# Designing a minibinder for a grass methyltransferase domain

The target was a methyltransferase type 11 domain-containing protein from Poaceae.

Target sequence: MRLLGESSRALCVAAGAGLAVDALHAAGVRDVTGVDLVDFPPLVRRADAHNLPFFDGAFDVALCDDPGAVTGALFPSRFAAELERTVRRGGAIVIAVERRFGFSTVAGLFRKSRVVEVRNATLDGSIVNIVILRSNNRTKTKPH

Starting binder: MDKEEIAKRVIKKYKALMKFLVIAFEFHNSDNKDSEKVKELLEEVEKKVVKKQVKYYLKYLKK

Folding the sequences together gives this model.
């Protein structure tokens, strides 16, 4: 399999019943983790995206196709910081944002990443921007 | 909600997800080029994924 690479470590946040997890698995991505506030075993484990139960840099790519997830979070900046923390340096973060919010405001929450692509789309009736960011998440090196 | 309505909703969600994933894969795999191949693969697996997801939703609603 040659999509994101069979060995890519993918995180699906706000994964719901695991549709993205199922699709990526069926497409040949072996290491897919799905999380949501409500678990759907075996595809989606319960986790709060404000404090993800993963090590720094555990994933090569994080995906969030729910356009309300970041903007509707109780603490959007912490949500974004956890995606950044868990994605390795040089990895990618791909999110959907309702277009009415403007992608720049949401992208600004990712303080250790830069926008590399923005696409317009209609996803299930919602007019969105799909924002691709490249993480510049540095390995933690300064314990105090 | 009946099985056919659940299936229609899952299919809609899958179509939206496919658009999202094609864009994600296009960017990450620019050297691998072909967004049409990614789209074709996701279409090829659609029935299997949708069927599995409908089964999950039916099980959830019966709890």
């Amino acid at each position: 399999m040659r999509l994101l690479g069979e060995s890519s470590r993918a995180l699906c946040v706000a994964a719901g019943a695991g549709l993205a997890v199922d699709a990526l698995h069926a497409a040949g991505v072996r290491d897919v983790t799905g999380v949501d506030l409500v678990d759907f075993p075996p595809l989606v484990r319960r986790a709060d995206a404000h404090n993800l139960p993963f090590f720094d840099g555990a994933f090569d790519v994080a995906l969030c196709d729910d356009p309300g997830a970041v903007t509707g979070a109780l603490f959007p900046s912490r949500f974004a910081a956890e995606l950044e923390r868990t994605v390795r340096r040089g990895g990618a973060i791909v999110i959907a944002v309702e277009r009415r919010f403007g992608f720049s405001t949401v992208a600004g929450l990712f303080r250790k990443s830069r926008v590399v692509e923005v696409r317009n789309a209609t996803l299930d009736g919602s007019i969105v921007n799909i924002v691709i960011l490249r993480s510049n998440n540095r390995t933690k090196t300064k314990p105090h | 909600m009946d099985k056919e309505e659940i299936a229609k909703r899952v299919i809609k969600k899958y179509k939206a997800l496919m658009k999202f994933l094609v864009i994600a894969f296009e960017f990450h795999n620019s050297d691998n080029k072909d967004s049409e191949k990614v789209k074709e693969l996701l279409e090829e697996v659609e029935k299997k994924v949708v069927k599995k997801q409908v089964k999950y939703y039916l099980k959830y609603l019966k709890k």

All structures and binding outcomes here came from computed models of the complex, not from measurements.

## The binder's first helix and its surroundings

With K12L and F20L, predicted binding deteriorated sharply from the starting design. The binder's Lys12 had only grazed target Asp124, but Phe20 had sat among the target's Leu63, Val94, Ile95, Ala96, Leu123 and Ile130. The variant could not be placed reliably. Leucine may have been too small for that hydrophobic pocket, though the two mutations were not separated.

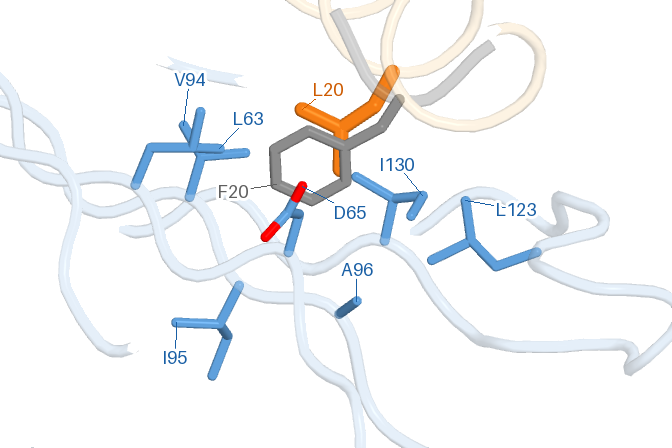
F20L near target Leu63, Val94, Ile95 and Ile130, with the old side chain gray, the new one orange and target residues blue. Dashes in these pictures mark polar contacts in a single prediction; the text goes by what most predictions agree on, which may be fewer bonds.

For E26Q and Y60R, the model expected binding to hold about level. Gln26 gave up the glutamate's salt bridge to target Arg119. On the binder's second helix, Arg60 lay against target Phe40, as the tyrosine had, and added a hydrogen bond to the backbone of Asp39. Either the changes offset each other or neither mattered much, and the starting design was retained.

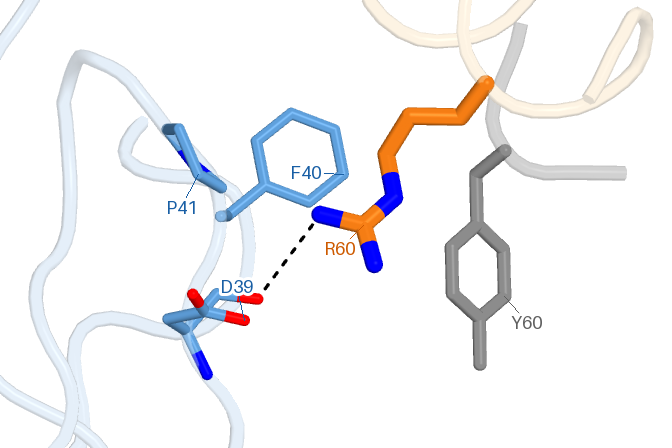
Y60R with target Asp39, Phe40 and Pro41.

In this model, H28L and V45I appeared to leave the binder far better at binding the target. His28, at the end of the first helix, had merely brushed target Ala92. Leu28 nestled against Leu3, Leu4 and Ala92 and made a backbone hydrogen bond with Leu3, whose backbone also bonded to the binder's Asn29. On the second helix, Ile45 extended the valine's contact with target Ala26 to Ala27. Better hydrophobic fit at either site could explain the gain, and both mutations were carried forward.

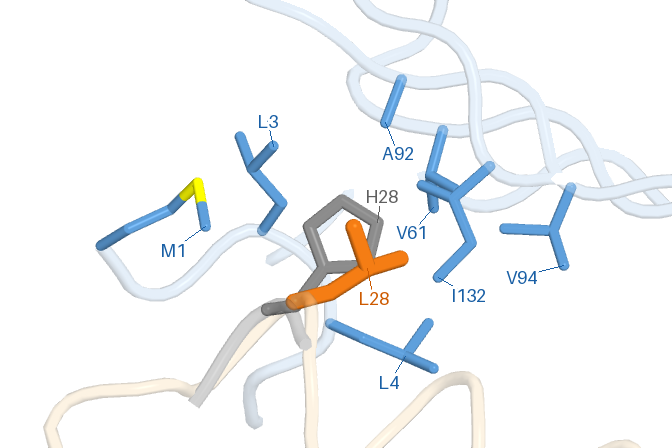
H28L among target Leu3, Leu4, Ala92 and Val94.

## The binder's loop and flanking helices

The pair A16M and N29Y gave much weaker computed binding than the best design so far. Met16 kept the alanine's contact with target Leu123 but traded Asp124 for Val128. Tyr29 hydrogen-bonded to target Arg2, yet lacked the asparagine's bonds to the backbone of Leu3 and Leu4. Those bonds may have helped pin the target's N-terminus to the loop.

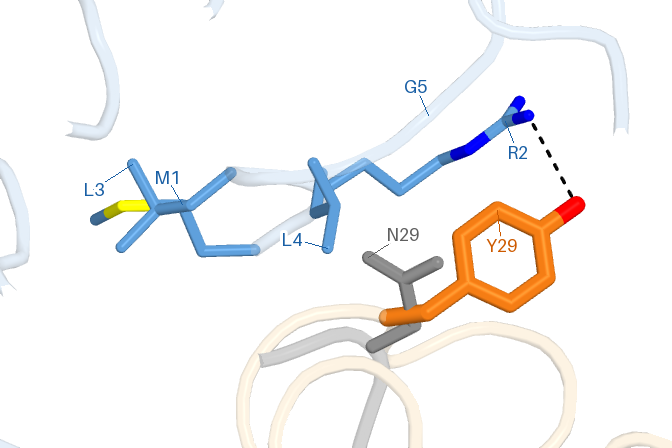
N29Y beside target Arg2, Leu3, Leu4 and Gly5.

Per the model, D31Y and Y57F probably lowered affinity a great deal. Asp31 had lightly touched target Met1 and Arg2, whereas Tyr31 found no lasting partner. Phe57, on the second helix, stayed on target Ala17 but left Phe40. The binder's Phe25 and Val49 also lost contacts, so the cost may have been spread across the interface.

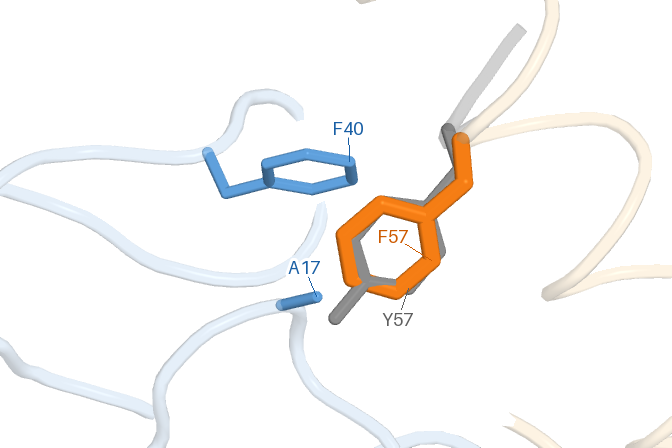
Y57F with target Ala17 and Phe40.

The model suggested that L28R and D31E left affinity far lower than before. No dependable pose emerged. Arginine put a charge where Leu28 had packed against target Leu3, Leu4 and Ala92, which seems a likelier problem than the modest lengthening of the acid at position 31.

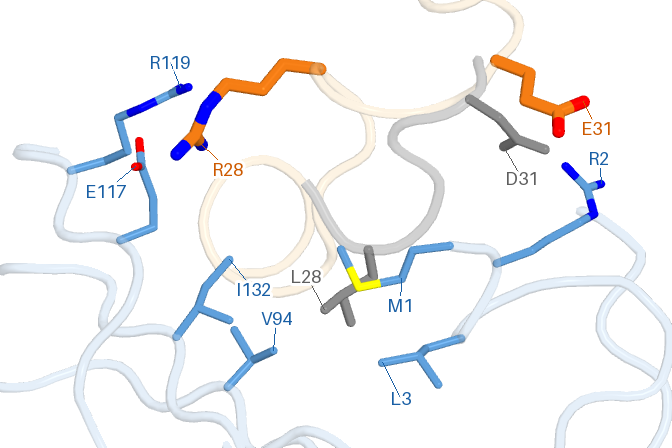
L28R and D31E laid onto the earlier design's pose, near target Met1, Arg2, Leu3, Val94 and Ile132.

With K13D and D31R, predicted binding deteriorated relative to the best design so far. Lys13 had skimmed target Leu19 and Asp124, and Asp13 now placed a like charge near Asp124. Arg31 made no stable contact, and the binder's Asn29 and Ser30 lost hydrogen bonds to the backbone of target Leu3 and Met1. Repulsion at Asp124, and perhaps near target Arg2, was a plausible cause.

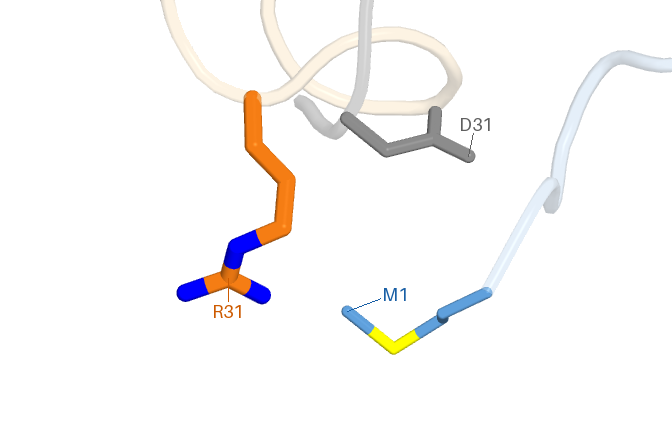
D31R near target Met1, with the old binder laid onto the new pose.

For E26L and L28F, the model expected binding to fall steeply. Leu26 lost the salt bridge to target Arg119. Phe28 reached further than leucine, to target Val61, Val94 and Ile132, but lacked the backbone bond to Leu3, while the binder's Ala24, Phe25 and Asn29 each lost packing. The larger ring may have wedged its neighbors away from the target.

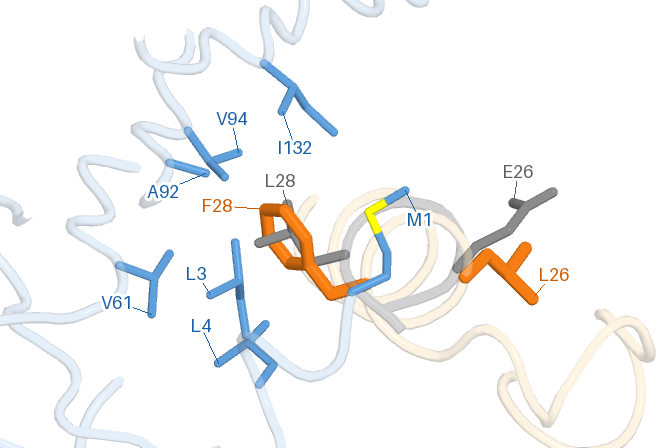
L28F, from the variant also carrying E26L, among target Leu3, Leu4, Val61, Val94 and Ile132.

In this model, N29S and Q53N appeared to leave the binder much worse at binding. The shorter Ser29 no longer bonded to the backbone of target Leu3 and Leu4, and the binder's Ser30 let go of Met1. On the second helix, Asn53 kept the glutamine's contact with target Leu19 and bonded to the backbone of Ala17. As with Tyr29, a loosened loop was the likelier explanation.

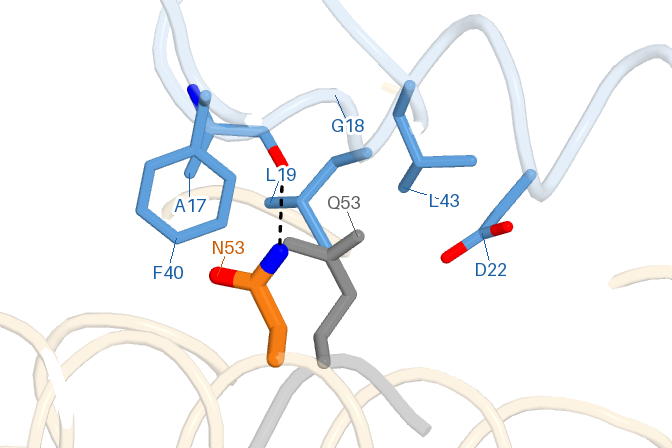
Q53N near target Ala17, Leu19 and Asp22.

## The central pocket and its rim

Computed binding was far weaker for I23E and D31E. Ile23 had rested on target Arg119 and Ile130. Glu23 kept only Ile130 and formed no salt bridge with the arginine. Glu31 did pair with target Arg2, but the binder's Lys12 lost its salt bridge to Asp124. A carboxylate against hydrophobic Ile130 may have cost more than the new pairing returned.

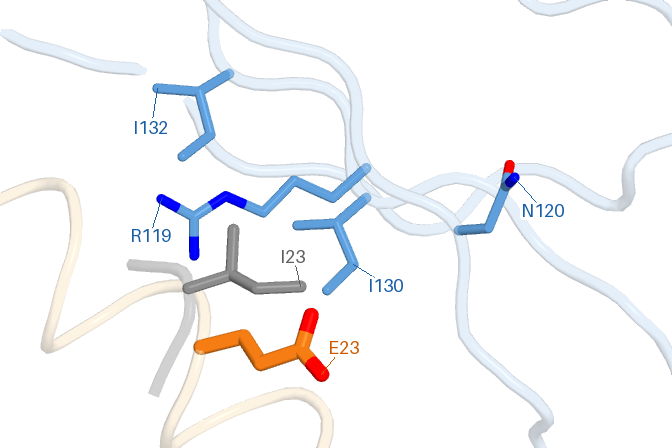
I23E with target Arg119, Ile130 and Ile132.

Per the model, A16L and F20H probably cut affinity severely. The binder had no convincing position on the target. Leucine added bulk where Ala16 had fitted against target Leu123 and Asp124, and histidine brought a polar ring to Phe20's largely hydrophobic pocket. Either could have been disruptive.

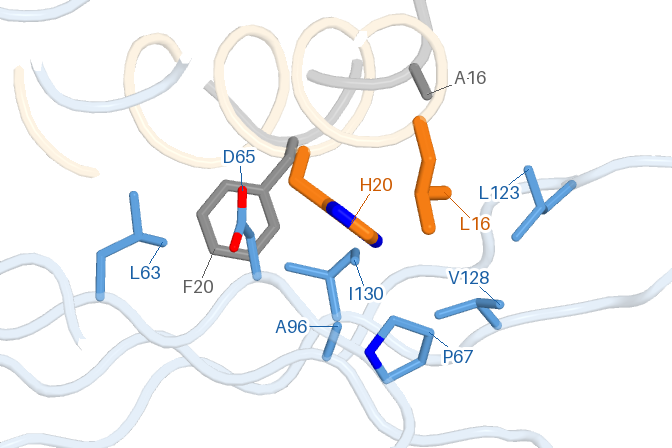
F20H and A16L near target Leu63, Ala96, Leu123 and Ile130.

The model suggested that F20H and Y60Q left affinity far below that of the best design so far. The binder shifted, and His20 lay against target Ala121 instead of in the pocket formed by Leu63, Val94 and Ile130. Gln60 lost the tyrosine's contact with target Phe40. Since Ala16 was intact here, histidine looked a poor substitute for Phe20, although Gln60 may have contributed.

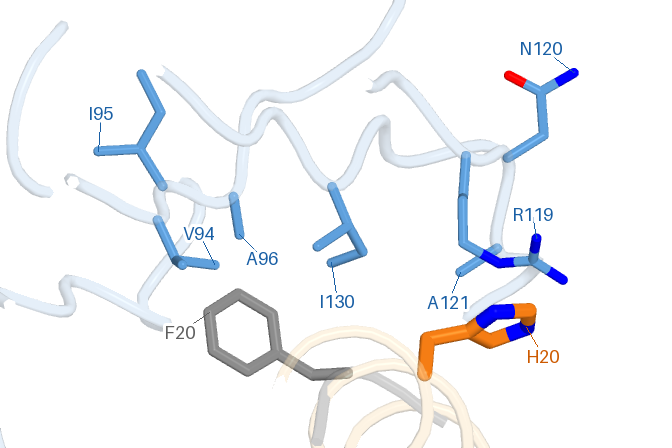
F20H with target Val94, Ala96, Ala121 and Ile130.

## The binder's two helices along the target surface

With S30M and V49Y, predicted binding deteriorated markedly. Met30 lost the serine's backbone bond to target Met1. Val49 had fitted against target Asp22 and Ala23, whereas Tyr49 lay on Leu19, which the binder's Tyr14 no longer touched. The ring may have been too large for the space beside the target helix.

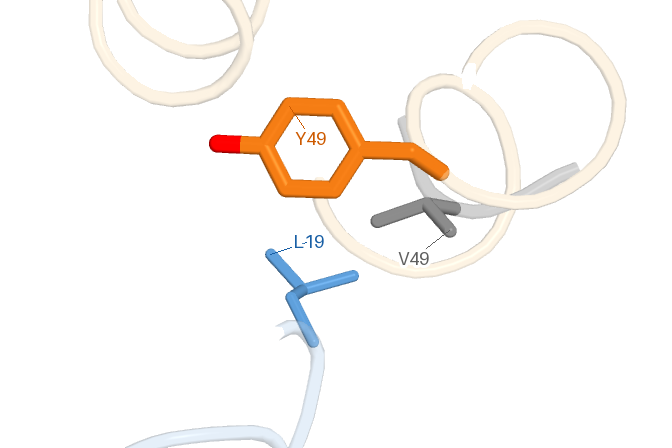
V49Y beside target Leu19, with the old binder laid onto the new pose.

For A16G and F25P, the model expected a large fall in binding. The pose became uncertain. Phe25 had covered target Leu4, Leu24, Ala27 and Val29, and Ala16 had met Leu123 and Asp124. Besides removing hydrophobic surface, glycine and proline both tend to destabilize helices, so the first helix itself may have suffered.

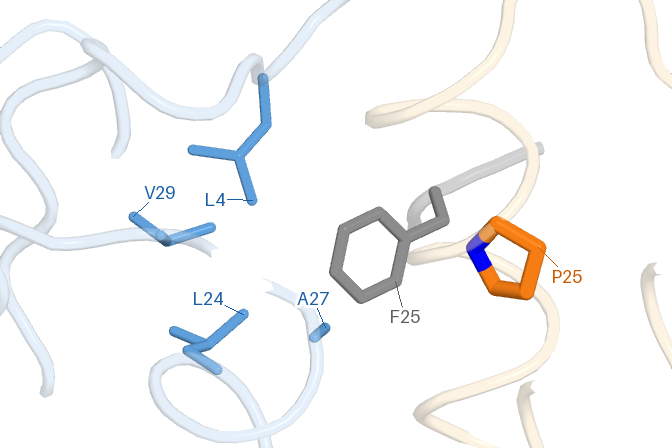
F25P among target Leu4, Leu24, Ala27 and Val29.

In this model, E26V and Y56L appeared to leave the binder better at binding the target. Val26 made no lasting contact, but with the salt bridge gone, the binder's Phe27 packed against target Arg119 and left Val116. Leu56 kept the tyrosine's contact with target Leu43 and exchanged Pro42 for Phe40, perhaps fitting that hydrophobic patch more snugly. Neither mutation could be credited alone, and this variant became the best design so far.

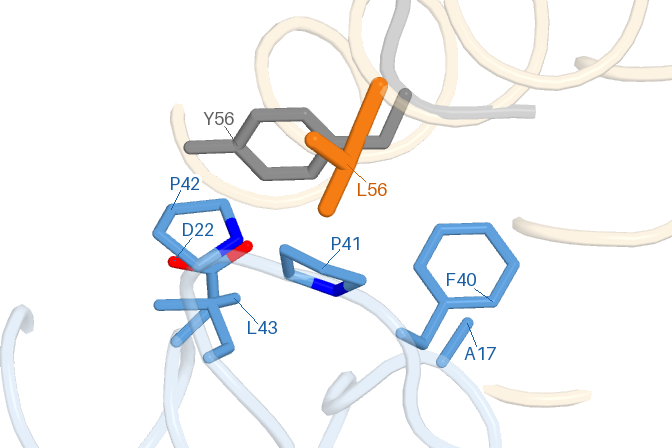
Y56L near target Phe40, Pro42 and Leu43.

The pair K13E and L56K gave much weaker computed binding. Glu13 lost the lysine's slight contact with target Leu19, and Lys56 held neither Phe40 nor Leu43. Farther off, the binder's Ser30 released target Met1. A charged side chain presumably suited leucine's hydrophobic patch poorly, though an acid at position 13 had also accompanied a predicted loss earlier.

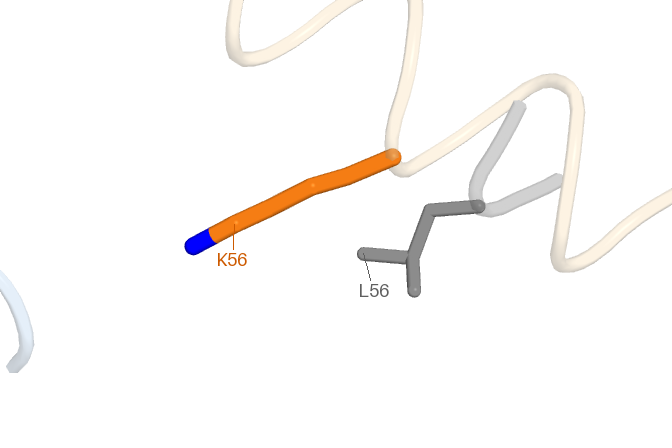
L56K, with the old binder laid onto the new pose.

Per the model, L17N and F20Q probably lowered affinity greatly. No trustworthy complex was obtained. Leu17 had packed on target Leu19, Ala20 and Asp65, a helical turn from Phe20 in its pocket. Two polar amides likely stripped this face of much of its hydrophobic character.

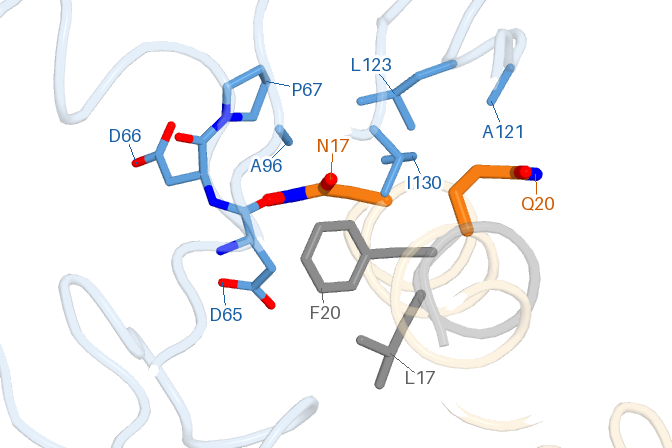
F20Q and L17N near target Asp65, Ala96, Leu123 and Ile130.

The model suggested that S35D and L56H left affinity much lower than before. Asp35, early in the second helix, gained a salt bridge to target Arg119 where serine had no steady partner. His56 bonded to the backbone of target Ala17 and touched Leu19 and Phe40, but left Leu43. The binder's Ser30 and Leu41 lost their holds on target Met1 and Ala27. The new polar contacts apparently did not make up for these losses.

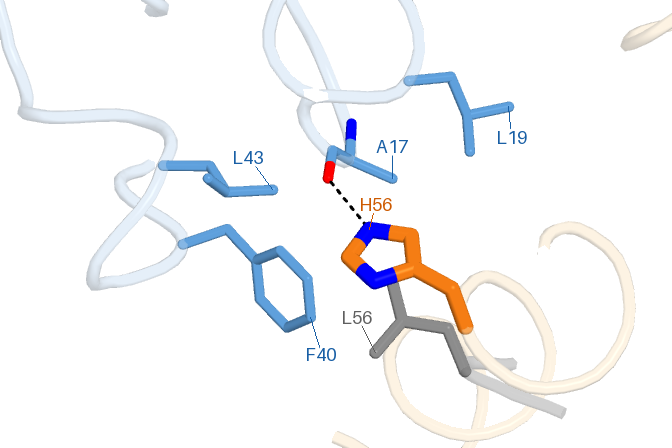
L56H with target Ala17, Leu19, Phe40 and Leu43.

With L21K and A24G, predicted binding deteriorated drastically. The model could not settle on a pose. Leu21 had only grazed target Ala23 and Leu24, and Ala24 of the binder had touched target Val94. Such modest contacts hardly explained the result, but a charge on the hydrophobic face or a glycine within the helix might have.

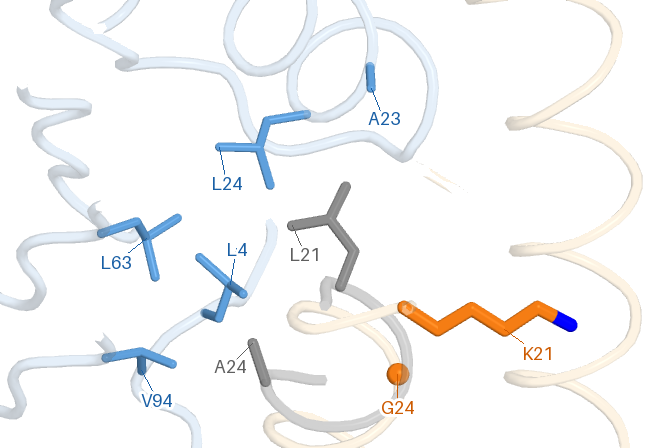
L21K and A24G laid onto the earlier design's pose, near target Leu4, Ala23, Leu24 and Val94.

## The whole interface

The best design overall carried E26V, H28L, V45I and Y56L. It had a confidently modelled interface and was predicted to bind far better than the starting design.

Final binder: MDKEEIAKRVIKKYKALMKFLVIAFVFLNSDNKDSEKVKELLEEIEKKVVKKQVKLYLKYLKK

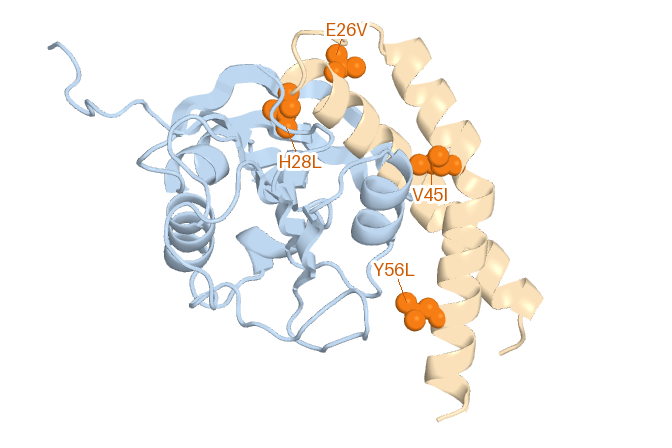
The final complex, with the target pale blue, the binder pale orange and the side chains that differ from the start as orange spheres.

Because mutations came in pairs, preferences at single positions remained inferences. The predictions favored a hydrophobic face on the binder's first helix, centered on Phe20 in the pocket of target Leu63, Val94, Ile95, Ala96 and Ile130. Leu17, Ile23, Phe25 and Phe27 surrounded it, with small alanines at 16 and 24. Position 28 did best with leucine against target Leu3 and Leu4, while position 26 did not need its salt bridge.

In the binder's loop, the predictions favored Asn29 and Ser30 bonding to the target's N-terminal backbone, with Asp31 paired to target Arg2. On the second helix they favored compact aliphatic side chains: Ile45 and Val49 against the target helix, and Leu56 against target Phe40 and Leu43, supported by Tyr57 and Tyr60.

They argued against polar or charged residues on the hydrophobic patches, extra bulk at binder positions 16, 28 and 49, acids at 13, and glycine or proline in the first helix. New salt bridges did not rescue variants that lost packing elsewhere.